Designing an antibody Fv against a predicted toxin-family nuclease

Our starting design is an antibody Fv that sits with its heavy chain (HC) against a strand and a helix of the target, and its light chain (LC) across the end of that strand and a neighbouring loop. The target is a Phage-Barnase-EndoU-ColicinE5/D-RelE like nuclease 3 domain-containing protein from Alphaproteobacteria. Every structure and outcome we discuss comes from computation, not experiment.

Target sequence: MKNKRKSFRIGPLPAALINRALDTELEVADVWVSKACHQHIADDHPDDYPLIMANLIDILRSPTYAGQDARHGGAFYLVKRVEPGVQNRDFALVVIALEVSQHGTYNVRTAYTIKQQDVDSRRLNGALKVLF

Starting design: VH: EVQLQESGPSLVKPSQTLSLTCSVTGDDIDSDYRSWIRKFPGNKLEYMGYIDPLGYTFYHPSLKSRISITRDTSKNQYYLQLNSVTTEDTATYYCASYPPEVWGAGTTVTVSS VL: DIVLTQSPATLSVTPGDSVSLSCRASQSVEALLHWYQQKSHESPRLLIKYAKKRMSGIPSRFSGSGSGTDFTLSINSVETEDFGMYFCQQQQSYLLTFGGGTKLEIK

This is the structural model for those sequences.
């Protein structure tokens, strides 16, 4: 079949920025999107998929916000404004597994877009920290 | 294992376009960054730019007006075009990943009339 | 542009000596600093990734240290196959830059 989604490397985790903002002790390592994760984003977030893919590497390199979400135990997320947004969802959110894989890499769990009000709400309750 | 191999002319005249091909084996072209790097006489290395897994490019600011990096996923190849070359573009050209973990063998290009 | 300054430009040593090669960045690159070896007539080879992570197949006599602006590549007990050029390279900016290199040569 022609449309086979593939794994790929995004780049290094911005560990120093995350650690300062979230008071964590993450080590720098490459972040990957597995074949399964790539397909998951395409299937579960089809309207977001083109925008997410176009911005994924930039979101990783220079995210604006980071947070940890207790509902997604063992993960953290990075947030950045993307343009143009989809249906007033002007921010991309990328969820990354907290633990390094047995191959010494981080893995993306999912990614999707969120609205300004979702960012504002998480900022107000302390769930989302500014990285710069 | 992943292997990269440059091909193209070894001699190009000033004002012409330098065109190089990198053939990739052991990996899919769109599963990693694909870079071009050159080494000038005197051992100075210059990062020229990349095409990323999503197809976006980044170019060295001094080359931005005359460089193009493209790829063909069906051939598992990516390409460098450098327009309007001068003798200052004489160098050994490498294809590589980003960061440059895997390097091609290199191809020496001389720009001379 | 992030400028990487390597010193010394040339190191002349006898096999068995231990050496340290310096790389200094003009601004912080955090841990996003890599080390390469290039022998005559060969392509560069990545030795150390992210300041201190030795690549698979690289002998344990090579080690990297440092963060921010000051980085060191150490070679404990230099062997004859180690002679050649050594480059540092930063990945903090989209525009990757390399140091000018250190030539490790036999005394």
């Amino acid at each position: 079949m022609k449309n086979k989604r593939k794994s790929f490397r995004i780049g290094p985790l911005p560990a120093a920025l995350i650690n300062r903002a979230l008071d964590t002790e993450l080590e720098v390592a490459d972040v990957w999107v597995s074949k399964a994760c790539h397909q998951h984003i395409a299937d579960d977030h089809p309207d977001d998929y083109p925008l997410i893919m176009a911005n994924l590497i930039d979101i990783l390199r220079s995210p604006t916000y980071a947070g940890q979400d207790a509902r997604h135990g063992g993960a953290f997320y990075l947030v950045k404004r993307v343009e143009p947004g989809v249906q007033n969802r002007d921010f991309a959110l990328v969820v990354i597994a907290l633990e390094v894989s047995q191959h010494g890499t981080y893995n993306v769990r999912t990614a999707y877009t969120i609205k300004q009000q979702d960012v504002d709400s998480r900022r107000l309750n302390g769930a989302l920290k500014v990285l710069f | 294992e992943v292997q990269l191999q440059e091909s193209g002319p070894s001699l190009v005249k000033p004002s012409q376009t330098l065109s190089l091909t990198c053939s990739v084996t052991g990996d899919d072209i769109d599963s990693d960054y694909r870079s071009w790097i050159r080494k000038f006489p005197g051992n100075k290395l210059e990062y020229m730019g990349y095409i990323d897994p999503l197809g976006y490019t980044f170019y060295h600011p001094s080359l931005k007006s005359r460089i193009s990096i493209t790829r063909d996923t069906s051939k598992n190849q990516y390409y460098l075009q450098l327009n309007s070359v001068t003798t200052e573009d004489t160098a050994t050209y490498y294809c590589a990943s980003y960061p440059p973990e895997v390097w091609g063998a290199g191809t020496t290009v001389t720009v001379s009339s | 542009d992030i400028v990487l300054t390597q010193s010394p430009a040339t190191l002349s040593v006898t096999p068995g000596d231990s050496v340290s090669l310096s790389c200094r960045a003009s601004q912080s690159v955090e841990a996003l600093l890599h080390w390469y070896q290039q022998k005559s007539h060969e392509s560069p080879r990545l030795l150390i990734k992210y300041a201190k992570k030795r690549m698979s197949g690289i002998p344990s006599r090579f080690s990297g240290s440092g963060s921010g602006t000051d980085f060191t590549l150490s070679i404990n007990s230099v062997e004859t196959e180690d002679f050649g050029m050594y480059f540092c390279q930063q990945q903090q900016s989209y525009l990757l830059t390399f140091g000018g290199g250190t030539k490790l040569e036999i005394k």

Numbering runs sequentially along each chain, without an antibody numbering scheme. Antibody residues carry HC or LC, and all others belong to the target. The HC loops meet K6, the strand from F8 to I10, and the helix bearing M53 and I57. The LC covers P12 and V28 to D30, and reaches D58 and R61. We compare each variant with the best design so far, which we call the reference.

1. We begin with Y to T at LC position 50, in CDR-L2, which is predicted to destabilize the complex severely. The tyrosine lies against P12, V28, A29 and D30 and hydrogen bonds to D30. Threonine keeps a hydroxyl but has neither the ring nor the reach. The variant has no reliably placed binding mode, so we cannot say what the threonine touches.

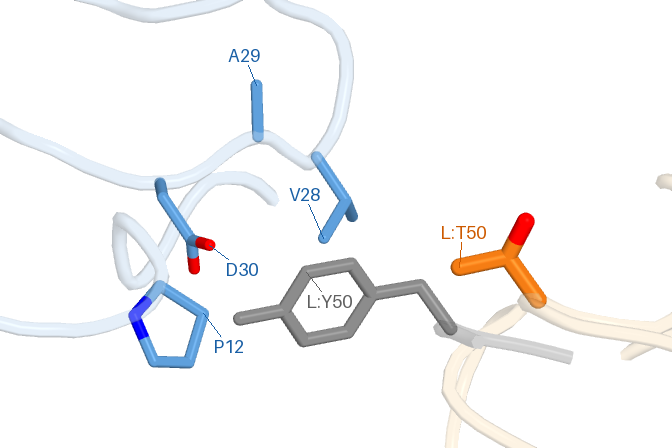
Y to T at LC position 50 beside P12, V28, A29 and D30, with the old side chain gray, the new one orange and target residues blue. Throughout, dashed lines are the polar contacts of just the one model drawn; the text goes by what most predictions agree on, which may be fewer bonds.

2. Y to K at LC position 50 is also predicted to be strongly destabilizing. Lysine could in principle pair with D30, but the docking again becomes uncertain. A flexible, charged chain is probably a poor replacement for a flat ring resting on proline and valine.

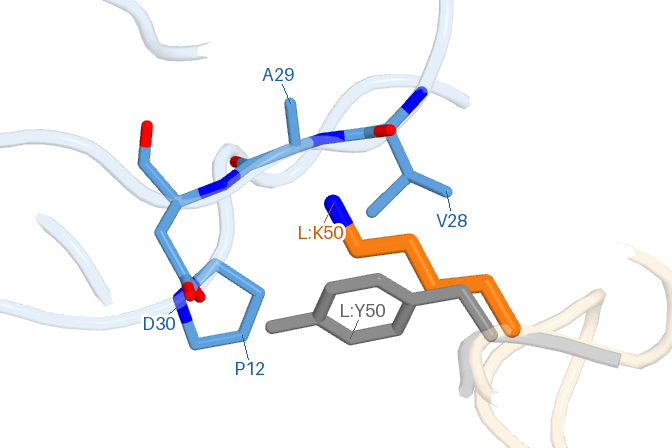
Y to K at LC position 50, laid onto the earlier design's pose, with P12, V28, A29 and D30.

3. With E to V at HC position 101, in CDR-H3, the prediction is a less stable complex. The glutamate forms a salt bridge with R9, while valine finds no lasting partner. LC K53 gains a salt bridge to E27, and LC S93 loses its backbone hydrogen bond to R61. Removing the negative charge beside R9 is the likeliest cost.

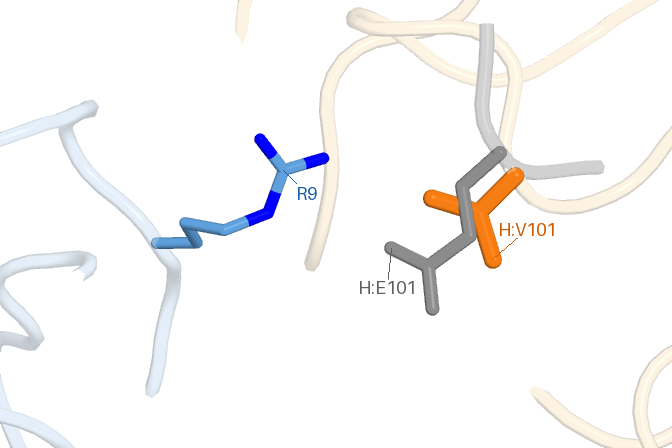
E to V at HC position 101, shown with R9.

4. Y to R at LC position 50 is predicted to destabilize the complex heavily. Arginine offers a flat end group and hydrogen-bond donors, yet no dependable pose emerges. Taking threonine, lysine and arginine together, I infer that this patch needs the aromatic ring, and that a possible polar bond to D30 is not enough.

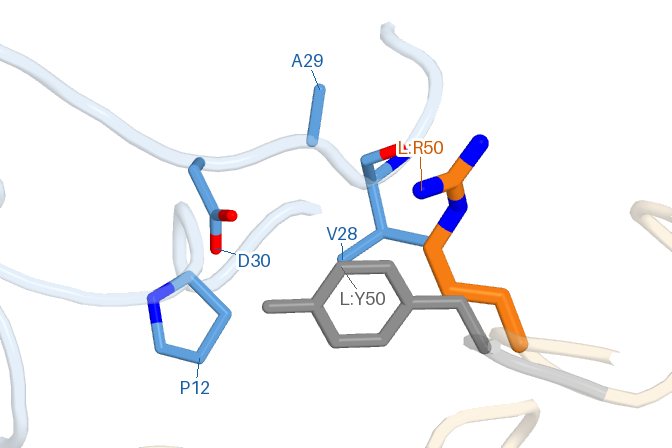
Y to R at LC position 50, laid onto the earlier design's pose, with P12, V28, A29 and D30.

5. Next come Y to Q at HC position 33 and Y to L at HC position 56, which together leave predicted stability about the same. In CDR-H1, glutamine keeps the tyrosine's hydrogen bond to the I10 backbone but gives up its packing against I10 and I57. In CDR-H2, leucine only grazes A54, where tyrosine rested against it. Both rings seem dispensable here, but with no gain the reference stands.

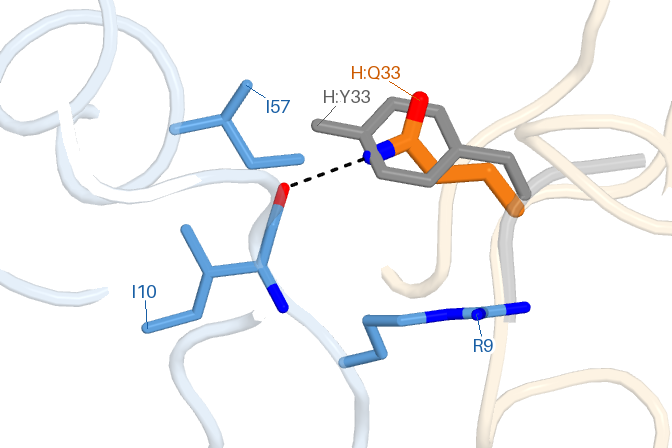
Y to Q at HC position 33, shown with R9, I10 and I57.

6. D to N at HC position 32, paired with A to Q at LC position 31, is predicted to stabilize the complex. In CDR-H1, the aspartate's salt bridge with R9 gives way to asparagine lying against that arginine. In CDR-L1, the longer glutamine settles on V28, which alanine scarcely reached. HC D28 loses its salt bridge to K6, and LC K49 no longer sits close to the like charge of R9. We cannot divide the credit between the substitutions, and both enter the new reference.

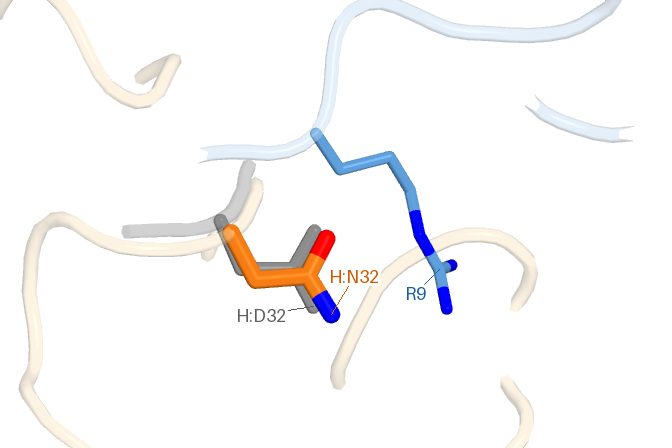
D to N at HC position 32, shown with R9.

7. D to E at HC position 30, in CDR-H1, makes no appreciable difference to predicted stability. In the reference, this aspartate forms a salt bridge with K6. Glutamate keeps the charge but only brushes K6, S7 and F8. That bridge apparently contributes little, and we keep aspartate.

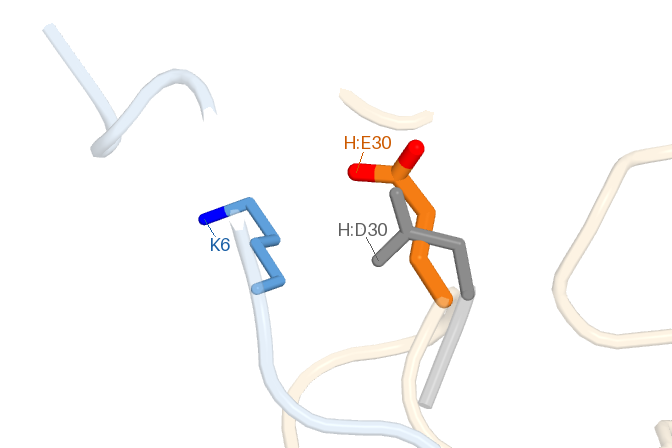
D to E at HC position 30, shown with K6.

8. Y to G at HC position 56 is predicted to make the complex more stable. By now the tyrosine has only a marginal contact with A54, and glycine has no persistent contact at all. The bridge from HC D28 to K6 returns, as does the proximity of LC K49 to R9. These contacts do not clearly explain the gain, though glycine may let CDR-H2 adopt an easier backbone shape. We carry it forward.

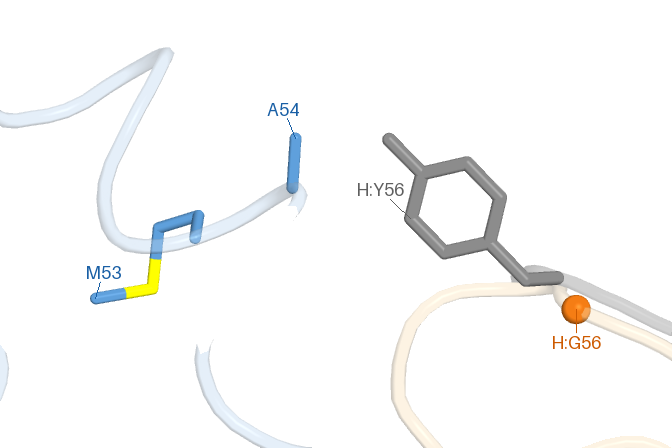
Y to G at HC position 56, shown with M53 and A54.

9. For S to W at HC position 31, in CDR-H1, we see a large predicted destabilization. Serine makes a backbone-to-backbone hydrogen bond with R9. Tryptophan instead leans on R5 and Y49, and the whole pose shifts. HC N32, HC P53 and HC L54 pick up new packing, but HC D28 and HC D30 lose their hold on K6. The bulky ring probably cannot fit while the loop stays paired with the target's strand.

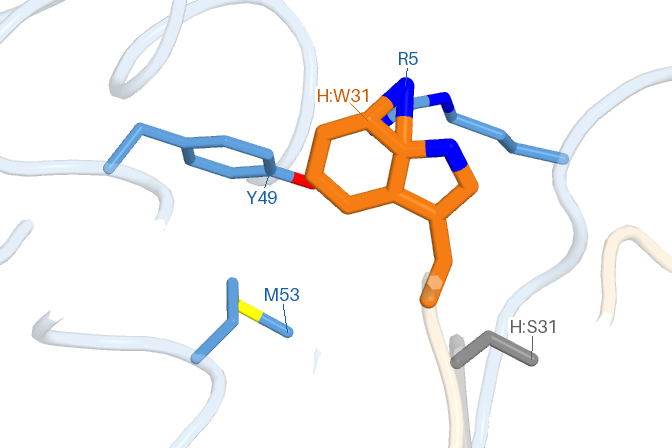
S to W at HC position 31, with the old binder laid onto the new pose, near R5, Y49 and M53.

10. Predicted stability is essentially unchanged by Q to L at LC position 92, in CDR-L3. Both residues hydrogen bond to R61 through their backbone, which plausibly makes the side chain unimportant. The bridge from HC D28 to K6 drops out again without evident cost. The reference keeps glutamine.

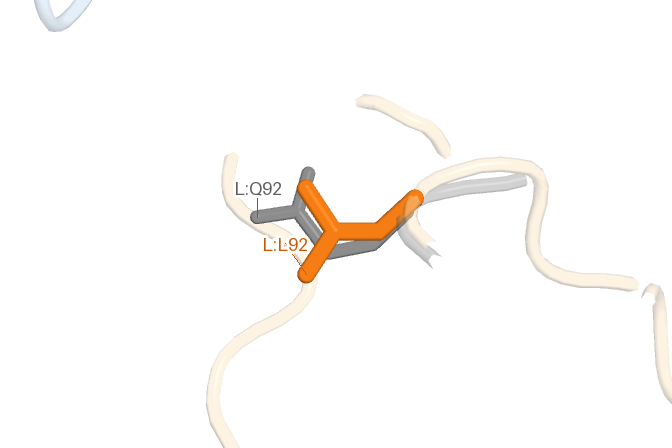
Q to L at LC position 92, with no target residue close enough to be drawn.

11. Combining L to F at HC position 54 with E to F at HC position 101 is predicted to destabilize the complex greatly. The CDR-H2 leucine nestles among F8, M53 and I57, whereas phenylalanine keeps only M53. At HC position 101, the salt bridge to R9 disappears, along with a like-charge approach to D30. LC Q31 also leaves V28, and LC Y50 leaves A29. The result fits the earlier cost of removing the glutamate, but either substitution could contribute.

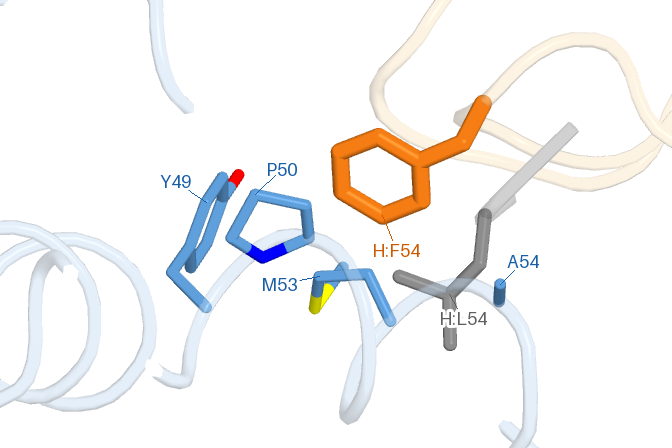
L to F at HC position 54, with the old binder laid onto the new pose, near Y49, P50, M53 and A54.

12. D to E at HC position 30, now on the reference that carries HC G56, is again predicted to be neutral. The salt bridge with K6 once more gives way to glancing contacts with K6, S7 and F8. This edge of the interface seems to tolerate either acid, and aspartate stays.

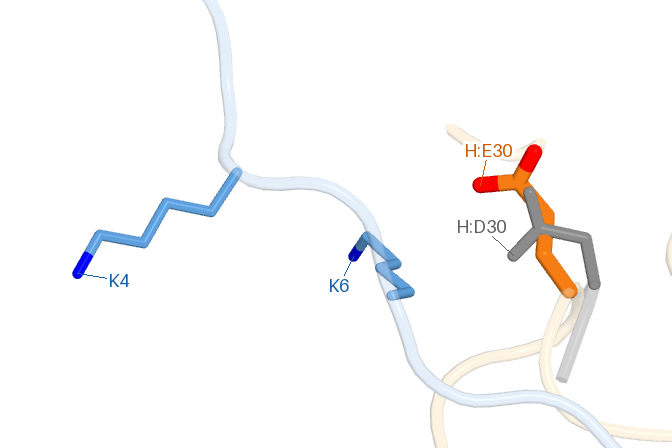
D to E at HC position 30, shown with K4 and K6.

13. L to W at HC position 54, together with K to W at LC position 53, gives a far less stable predicted complex. The HC tryptophan meets M1, M53 and A54, abandoning F8 and I57. In CDR-L2, lysine's hydrogen bond to the V28 backbone becomes a faint touch from tryptophan. The pose moves, breaking the K6 contacts and the backbone bond from HC S31 to R9. Both variants with an aromatic at HC position 54 lose F8 and I57, suggesting a site sized for leucine, although neither isolates that substitution.

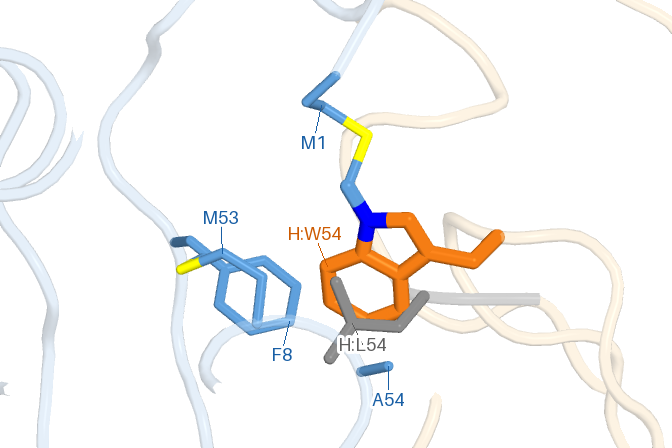
L to W at HC position 54, with the old binder laid onto the new pose, near M1, F8, M53 and A54.

14. Y to S at LC position 94, in CDR-L3, neither stabilizes nor destabilizes the predicted complex noticeably. In the reference, tyrosine rests on R61 and hydrogen bonds to it, while serine makes no consistent contact. LC Q92 also loses its bond to R61, and HC Y98 gains packing against R9. Either the R61 contacts matter little or that gain offsets them. We keep tyrosine.

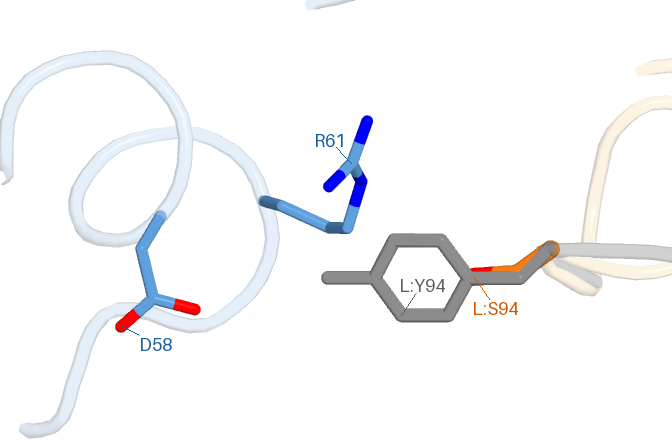
Y to S at LC position 94, shown with D58 and R61.

15. Y to W at HC position 98, in CDR-H3, leaves the predicted stability much as it is. The backbone hydrogen bond to R9 survives, so there appears to be room for the larger ring. LC E30 gains a salt bridge with R20, and HC E101 is no longer close to D30, yet there is no net benefit. The reference is unchanged.

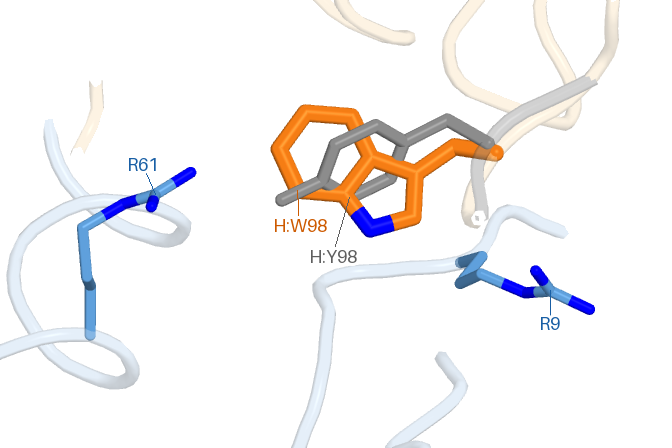
Y to W at HC position 98, shown with R9 and R61.

16. P to L at HC position 99, also in CDR-H3, is predicted to stabilize the complex. Proline only skims R9, and leucine has no sustained target contact. The changes appear in other residues: HC Y33 and HC Y98 now lie against R9, and HC Y98 trades its backbone bond to R9 for a hydrogen bond to D30. Removing proline's constraint may let the loop settle around the arginine. This variant becomes the reference.

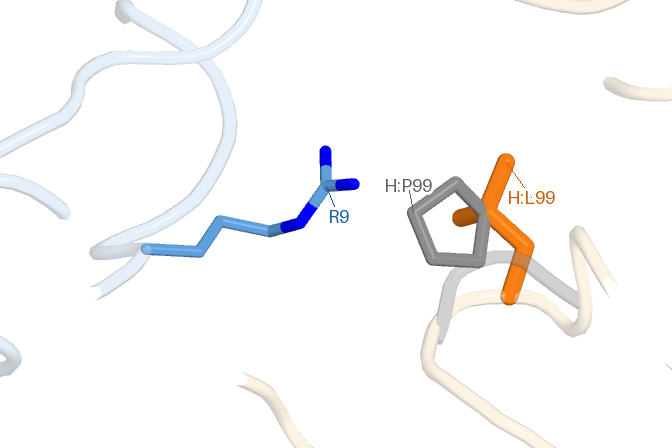
P to L at HC position 99, shown with R9.

That last reference is our best design overall. It carries D to N at HC position 32, Y to G at HC position 56, P to L at HC position 99 and A to Q at LC position 31. Its complex is predicted to be much more stable than the starting one, with a confidently modelled interface.

Final design: VH: EVQLQESGPSLVKPSQTLSLTCSVTGDDIDSNYRSWIRKFPGNKLEYMGYIDPLGGTFYHPSLKSRISITRDTSKNQYYLQLNSVTTEDTATYYCASYLPEVWGAGTTVTVSS VL: DIVLTQSPATLSVTPGDSVSLSCRASQSVEQLLHWYQQKSHESPRLLIKYAKKRMSGIPSRFSGSGSGTDFTLSINSVETEDFGMYFCQQQQSYLLTFGGGTKLEIK

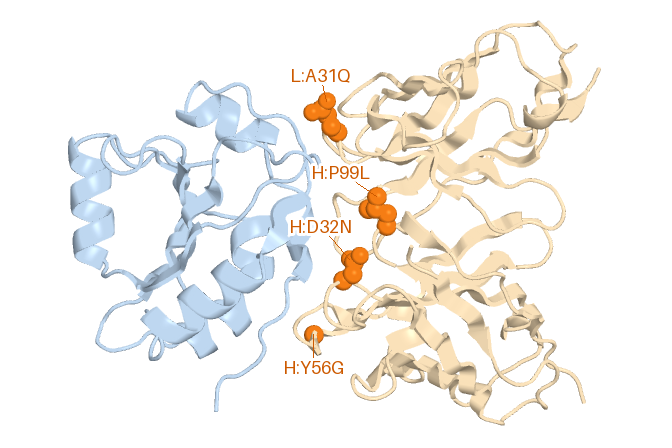
The whole final complex, with the target pale blue, the binder pale orange and side chains that differ from the start as orange spheres.

So what does this target want? The predictions favor tyrosine at LC position 50, covering P12 and V28 to D30, and a close fit around R9. That fit uses an acid at HC position 101, a small residue at HC position 31 for backbone pairing, and packing from HC N32, HC Y33 and HC Y98. Leucine at HC position 54 appears to suit F8, M53 and I57, and glutamine at LC position 31 reaches V28, though neither is tested alone. Glycine at HC position 56 and leucine at HC position 99 are favored too, probably through loop shape. The outer contacts with K6 and R61 look more forgiving.

The predictions argue against short or positively charged replacements for LC Y50, hydrophobic replacements for HC E101, and tryptophan at HC position 31. More tentatively, they also disfavor large aromatics at HC position 54 and tryptophan at LC position 53.